Q: The target is the hydrogenase maturation factor HypA, with this sequence: MHEWALAEAVVAAAVKAAKREHLDTITAIHVKLGELQQIEHEILEFALKEILAQEEPLLRSARIEFQLEKASFKCRNCQKEWTFDDADLSPEEAESIHFIPEIAHVYMRCIACSSPDFEVIHGRGIWLVSLQGVRSDGPKT

The starting design is a 66-residue minibinder: GKKPVTIYFPQDPEDPESGIYEEPSREEIKNFLRNLFPKEKLKPVAKFLIKYTDNEYFKSILKELL

Here is the predicted structure of the unmutated complex.
């Protein structure tokens, strides 16, 4: 189950950034979930909350905000862009792509020019988008 | 004084620190491909995918199937 390992990585990145920026606390963590990631949203959210509850006061009360990023593709031959829904894939083909996105070249062609030569431009990964927190601005006059 | 702050992170797919994900192991990928394609199609499919993928990790796995 990858949700727990991913949750640990998100929290580690948040802690690293918070320390670098000298935050006193983190109040919100905004996470973007790529559509191509085979992630059970409820399990990921649970893991994040459990890890945060065990952290120092820095993170203990942070809320988590999720955003879905739709998958998108761009043809290298003609520059046409399209989405997962535009590809008209069977359920079995879509499941294969969720497991190994690189297999898309077998099942998918550019919707304009039929080229198999395209790139994934959105929808992969889990992204730490932003942190909200509180920082002391030091001694002020 | 304490001030609210928002820290934004880069969303660059080519920056390894900007995205977080786990990939299947080399053996998981090879077994998936072997189950998905007939044995006689595996090398042709691997050669095809090597041509179009940008993913060097995946490409190195495909080369093991040749």
């Amino acid at each position: 189950m990858h949700e727990w390992a991913l949750a640990e990585a998100v929290v580690a990145a948040a802690v690293k950034a918070a320390k670098r920026e000298h935050l006193d606390t983190i109040t919100a963590i905004h996470v973007k979930l790529g559509e191509l990631q085979q992630i059970e949203h409820e399990i990921l959210e649970f893991a994040l909350k459990e890890i945060l509850a065990q952290e120092e006061p820095l993170l203990r009360s942070a809320r988590i905000e999720f955003q879905l990023e739709k998958a998108s593709f761009k043809c290298r031959n003609c520059q046409k862009e399209w989405t997962f829904d535009d590809a008209d894939l069977s359920p079995e083909e879509a499941e294969s792509i969720h497991f190994i996105p690189e297999i898309a070249h077998v099942y998918m062609r550019c919707i304009a020019c039929s080229s198999p030569d395209f790139e994934v431009i959105h929808g992969r990964g889990i992204w730490l988008v932003s942190l909200q927190g509180v920082r002391s601005d030091g001694p002020k006059t | 004084g304490k001030k609210p702050v928002t820290i934004y992170f880069p969303q660059d797919p080519e920056d390894p620190e900007s995205g977080i994900y786990e990939e299947p192991s080399r053996e998981e990928i090879k077994n998936f491909l072997r189950n998905l394609f007939p044995k006689e199609k595996l090398k042709p499919v691997a050669k095809f995918l090597i041509k179009y993928t940008d993913n060097e990790y995946f490409k190195s796995i495909l080369k093991e199937l040749l």

A: All structures and binding outcomes here are computational estimates, and none has been measured.

Q: What does Tyr8Phe do in the binder's first strand?

A: It is predicted to be tolerated, with no real gain, so the starting sequence remains the working design. Either ring rests against target Ser130, which suggests that the hydroxyl contributes little.

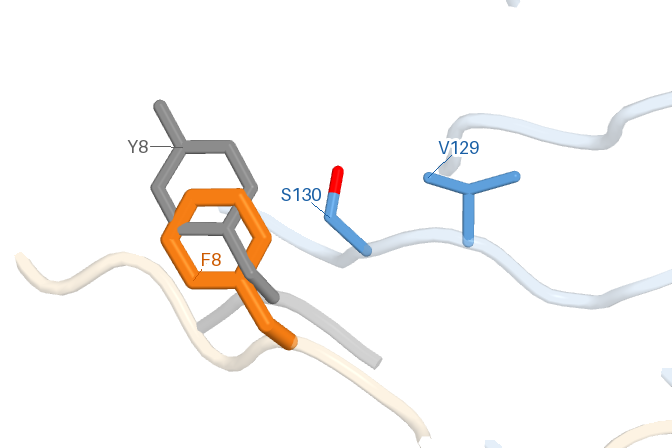
Tyr8Phe beside target Val129 and Ser130, with the old side chain in gray, the new one in orange and target residues in blue. The close-ups each come from a single predicted structure, whose polar contacts are dashed; a bond that most other predictions lack is treated as absent in the text.

Q: How about Asp54Ser, in a binder loop?

A: The predicted effect is neutral, and Asp54 stays. Aspartate forms a salt bridge with target Arg76, whereas serine only grazes it, so that charge pair appears dispensable.

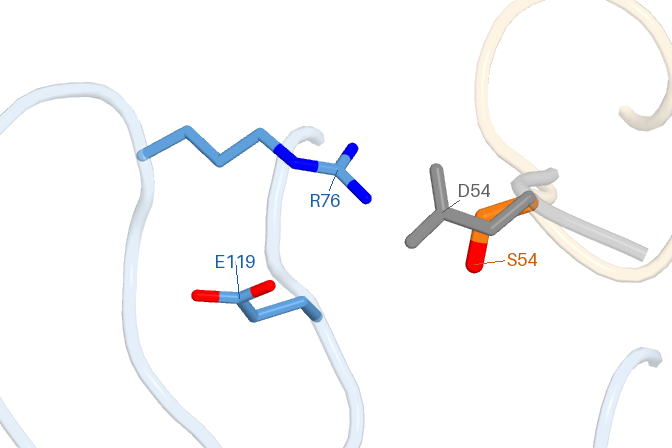
Asp54Ser near target Arg76 and Glu119.

Q: What happens with Phe58Arg in the third helix?

A: This candidate is inferior by the score and is dropped. Phenylalanine lies against target Ile100 and Glu102. Arginine makes a salt bridge with Glu102 but gives up Ile100, and the new charge pair probably cannot repay the lost hydrophobic contact.

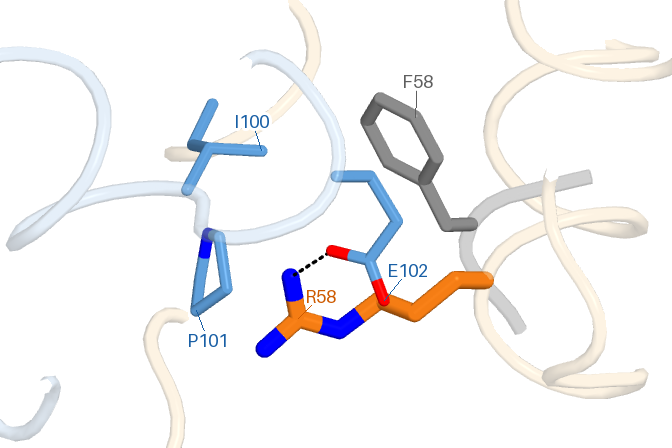
Phe58Arg with target Ile100, Pro101 and Glu102.

Q: And the loop replacement Glu23Tyr?

A: The predicted effect is positive, and Tyr23 enters the working design. Glutamate has no stable partner on the target, while tyrosine sits against target Glu102 and hydrogen-bonds to it. A neutral ring with a donor hydroxyl plausibly suits this acidic neighbour better than another negative charge does.

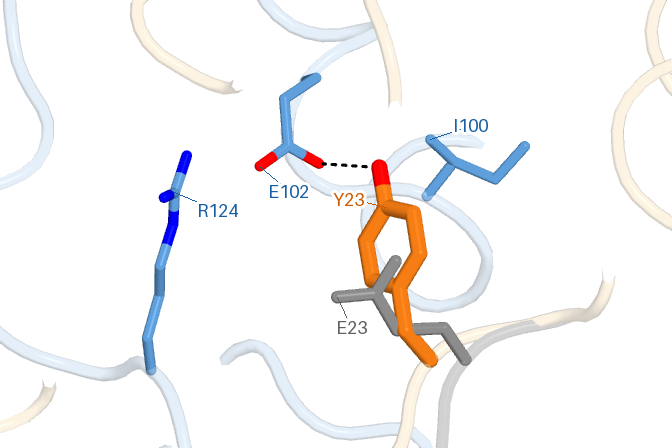
Glu23Tyr with target Ile100, Glu102 and Arg124.

Q: How does Phe32Val fare in the first helix?

A: It is predicted to be damaging, so Phe32 is kept. The ring spans target Ser96, Phe99 and Ile100, but valine no longer reaches Ser96. Although binder Leu36 picks up that contact, the smaller side chain likely covers this largely hydrophobic patch less well.

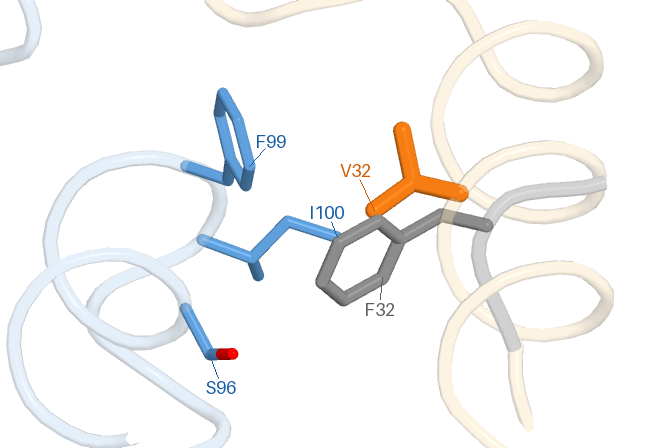
Phe32Val beside target Ser96, Phe99 and Ile100.

Q: What about Ile7Leu in the first strand?

A: The two designs are about level by the score, and Ile7 stays. Leucine trades target Leu23 for Ala17 while keeping contact with target Glu21 and Leu131. The backbone hydrogen bond to Leu131 survives, so the strand pairing seems to accept either shape.

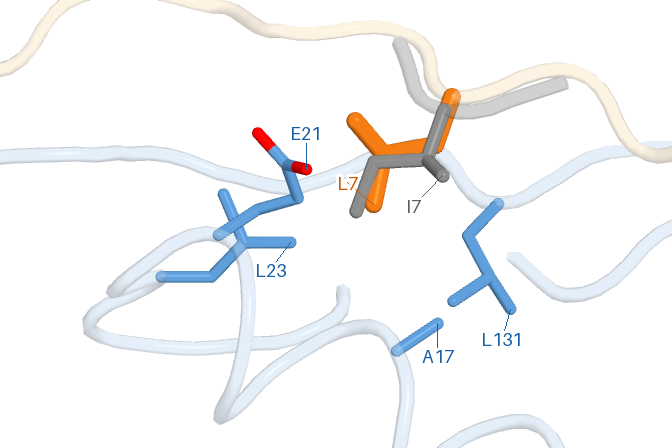
Ile7Leu among target Ala17, Glu21, Leu23 and Leu131.

Q: What comes of Tyr21Glu in the binder's loop?

A: It is superior by the score and joins Tyr23 in the working design. Tyrosine leans on target Gly125. Glutamate keeps that contact and also lies along target Arg124, forming a salt bridge. Matching this positive charge is the likely benefit, though nearby contacts shift too: binder Ser18 meets target Trp127, and binder Ile20 leaves target Val10.

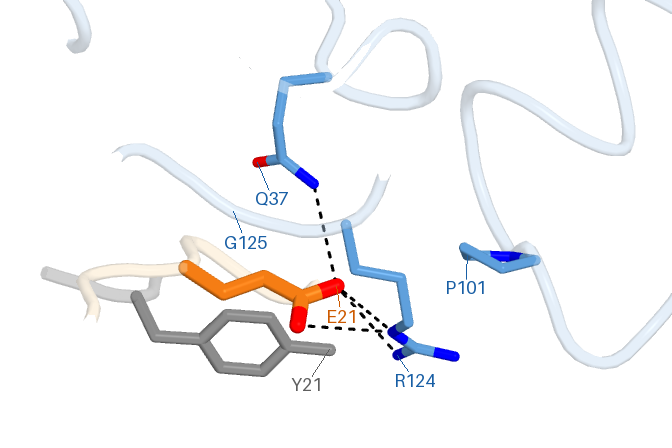
Tyr21Glu with target Gln37, Pro101, Arg124 and Gly125.

Q: And Glu22Asp, next door?

A: The predicted effect is negligible, so Glu22 remains. Both acids hydrogen-bond to target His2 and touch His2 and Leu6, so the shorter one apparently reaches far enough.

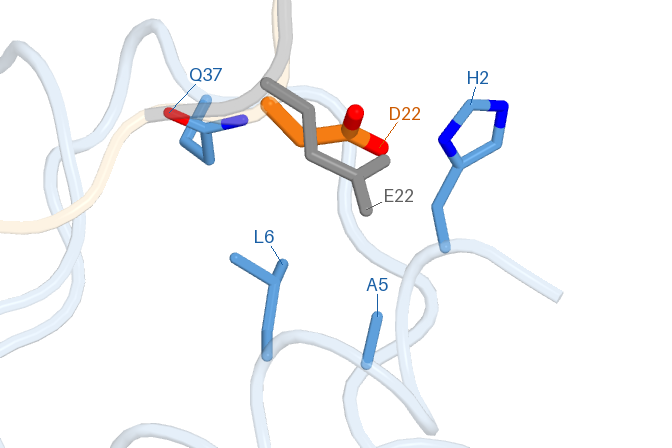
Glu22Asp near target His2, Ala5, Leu6 and Gln37.

Q: What does Leu49Ile do in the second helix?

A: Its predicted effect is negative, and Leu49 is retained. Leucine contacts target Val106, to which isoleucine adds Glu102. Elsewhere, binder Phe32 and Leu33 gain hydrophobic contacts, but binder Tyr23 loses its hold on Glu102 and binder Phe37 separates from target Ile103. Branching nearer the backbone may rearrange the neighbourhood at a net cost.

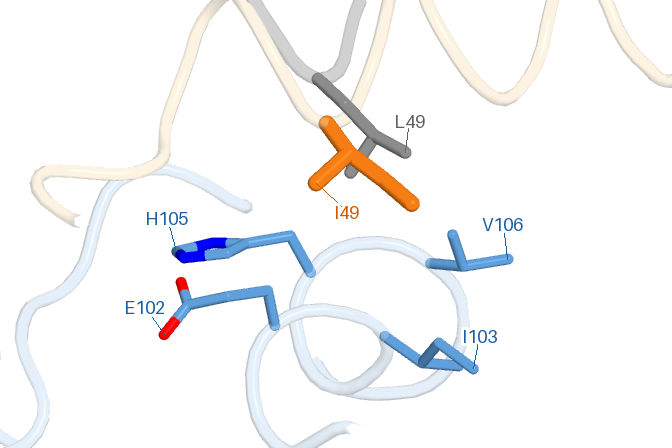
Leu49Ile with target Glu102, Ile103, His105 and Val106.

Q: How does the loop replacement Pro13Arg turn out?

A: It is predicted to be tolerated without benefit and is not adopted. Proline and arginine alike only brush target Trp127, and the added charge finds no partner.

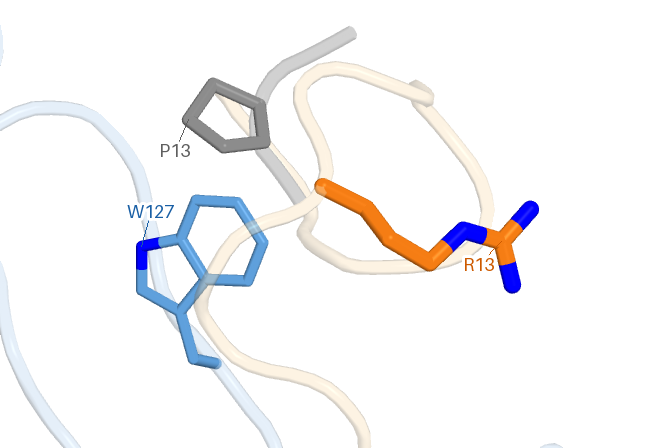
Pro13Arg beside target Trp127.

Q: What about Gly19Tyr, further along that loop?

A: This is predicted to be advantageous, so the working design now carries Tyr19, Glu21 and Tyr23. Glycine scarcely meets target Ile126 and Trp127, whereas tyrosine lies across Arg124, Gly125 and Trp127. Binder Gln11 and Ser18 also gain hydrogen bonds to the backbone of target Leu128, amid some gains and losses in packing. The ring probably covers unused surface and may help seat the loop.

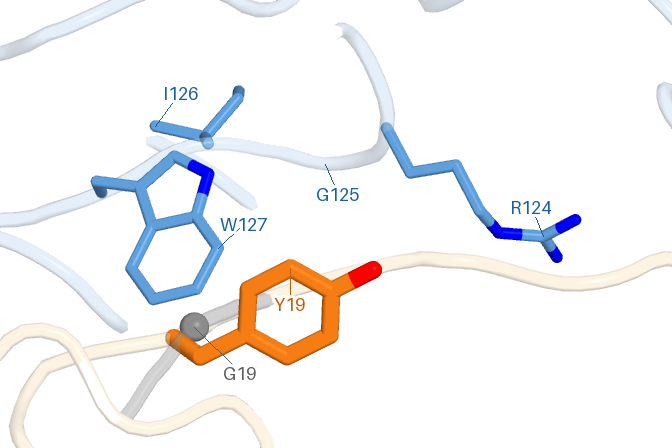
Gly19Tyr with target Arg124, Gly125, Ile126 and Trp127.

Q: With Tyr19 present, what does Glu22Asp do?

A: Again the candidate is about even by the score, and Glu22 stays. Aspartate keeps the hydrogen bond to target His2 but this time loses Leu6, at no evident cost.

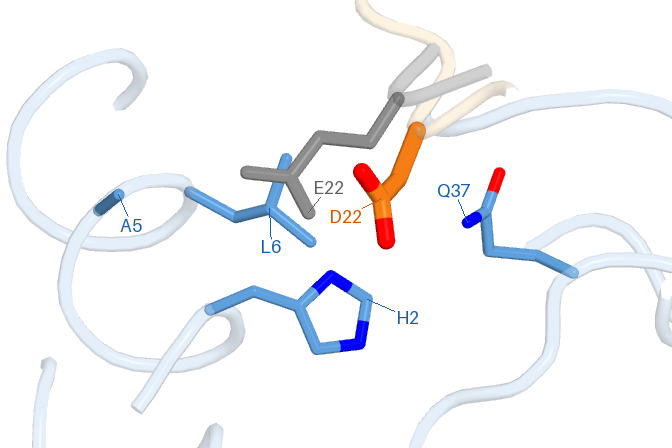
Glu22Asp in the Tyr19 design, near target His2, Ala5, Leu6 and Gln37.

Q: And Lys43Arg in the second helix?

A: The predicted effect is neutral, leaving Lys43 in place. Neither side chain engages the target consistently, and the charge is unchanged.

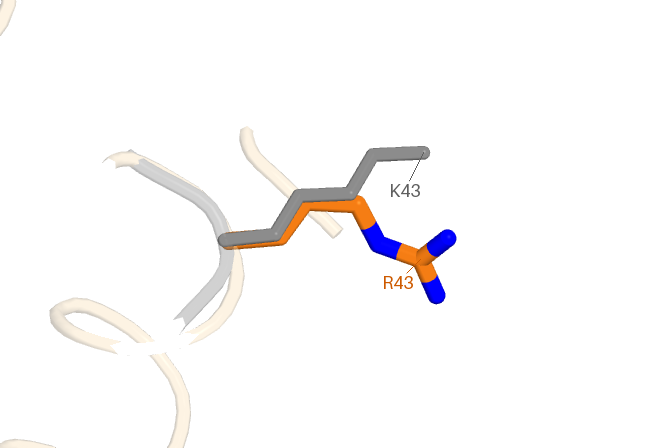
Lys43Arg, with no target residue close enough to be drawn.

Q: What happens with Thr53Ala, in the loop after that helix?

A: It is comparable by the score and is not carried forward. Threonine skims target Glu102 and His105, while alanine settles against Glu102, apparently too small a change to matter.

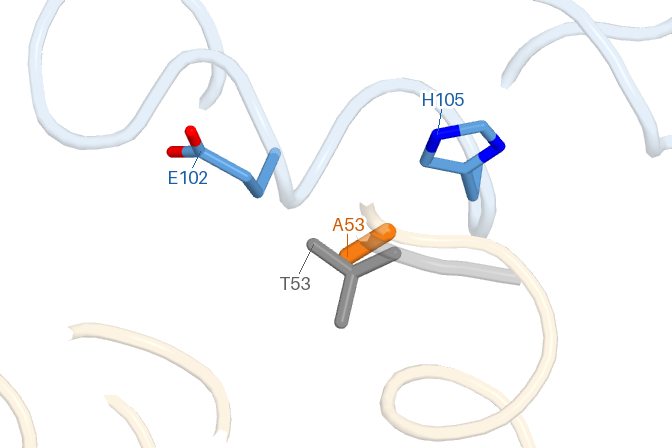
Thr53Ala near target Glu102 and His105.

Q: How does the loop replacement Pro16Glu fare?

A: It is predicted to be tolerated but no better, so Pro16 remains. Neither residue makes lasting contact with the target. Binder Glu17 loses its salt bridge to target Lys16 and binder Tyr19 slips off target Arg124, while binder Ile20 gains target Leu6, with little net effect.

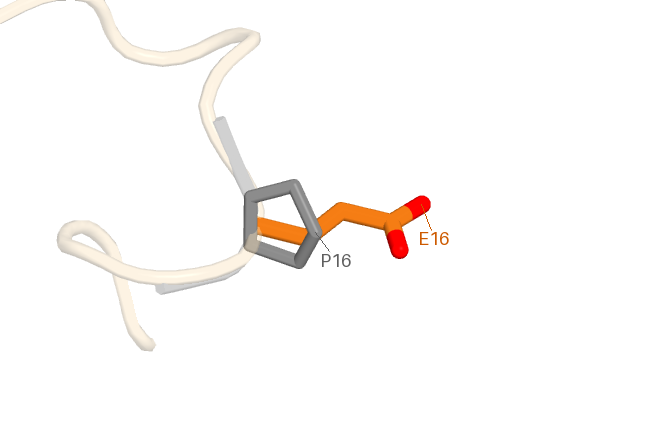
Pro16Glu, with no target residue near enough to show.

Q: What about Lys51Arg in the second helix?

A: There is essentially no predicted effect, and Lys51 is kept. One positive side chain replaces another, and neither has a steady partner on the target.

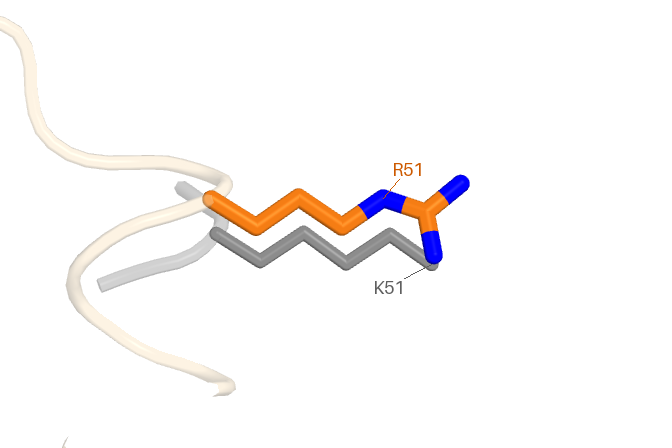
Lys51Arg, with no target residue within drawing range.

Q: Which design is best overall?

A: The one with Gly19Tyr + Tyr21Glu + Glu23Tyr, which is far superior to the start by the score and has a confidently predicted interface.

Its sequence is: GKKPVTIYFPQDPEDPESYIEEYPSREEIKNFLRNLFPKEKLKPVAKFLIKYTDNEYFKSILKELL

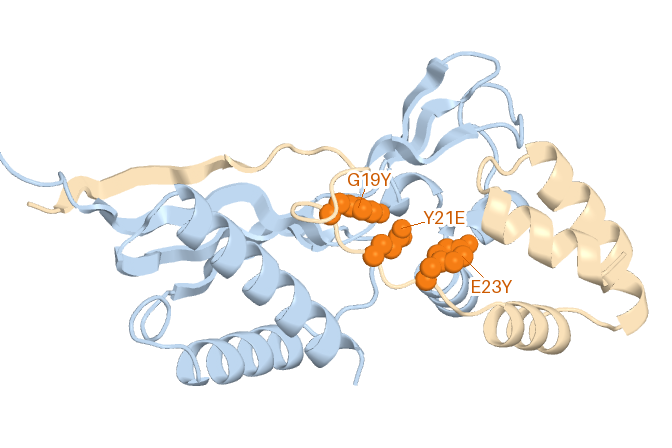
The final complex, with the target in pale blue, the binder in pale orange and the side chains of Gly19Tyr + Tyr21Glu + Glu23Tyr as orange spheres.

Q: So what does HypA want from a binder?

A: The predictions favor a paired strand, a closely fitted loop and a hydrophobic helical face. In the modelled strand, binder Lys3, Val5, Ile7 and Phe9 make backbone hydrogen bonds with target Arg135, Gly133, Leu131 and Val129, and the conservative replacements at binder positions 7 and 8 are tolerated.

The predicted gains all come from the loop: an aromatic ring at 19 against target Arg124, Gly125 and Trp127, an acid at 21 facing Arg124, and a hydrogen-bonding ring at 23 beside target Glu102. Between them, binder Ile20 pairs with the backbone of target Ile126, and either acid serves at 22 next to target His2.

Against the target surface from Ser96 to Val106, the predictions favor keeping large hydrophobic rings at binder positions 32 and 58 and leucine at 49. They argue against shrinking 32 to valine, putting isoleucine at 49 or trading the ring at 58 for arginine, even when new contacts appear. They show little to gain from the replacements at binder positions 13, 16, 43 and 51, which hardly reach the target.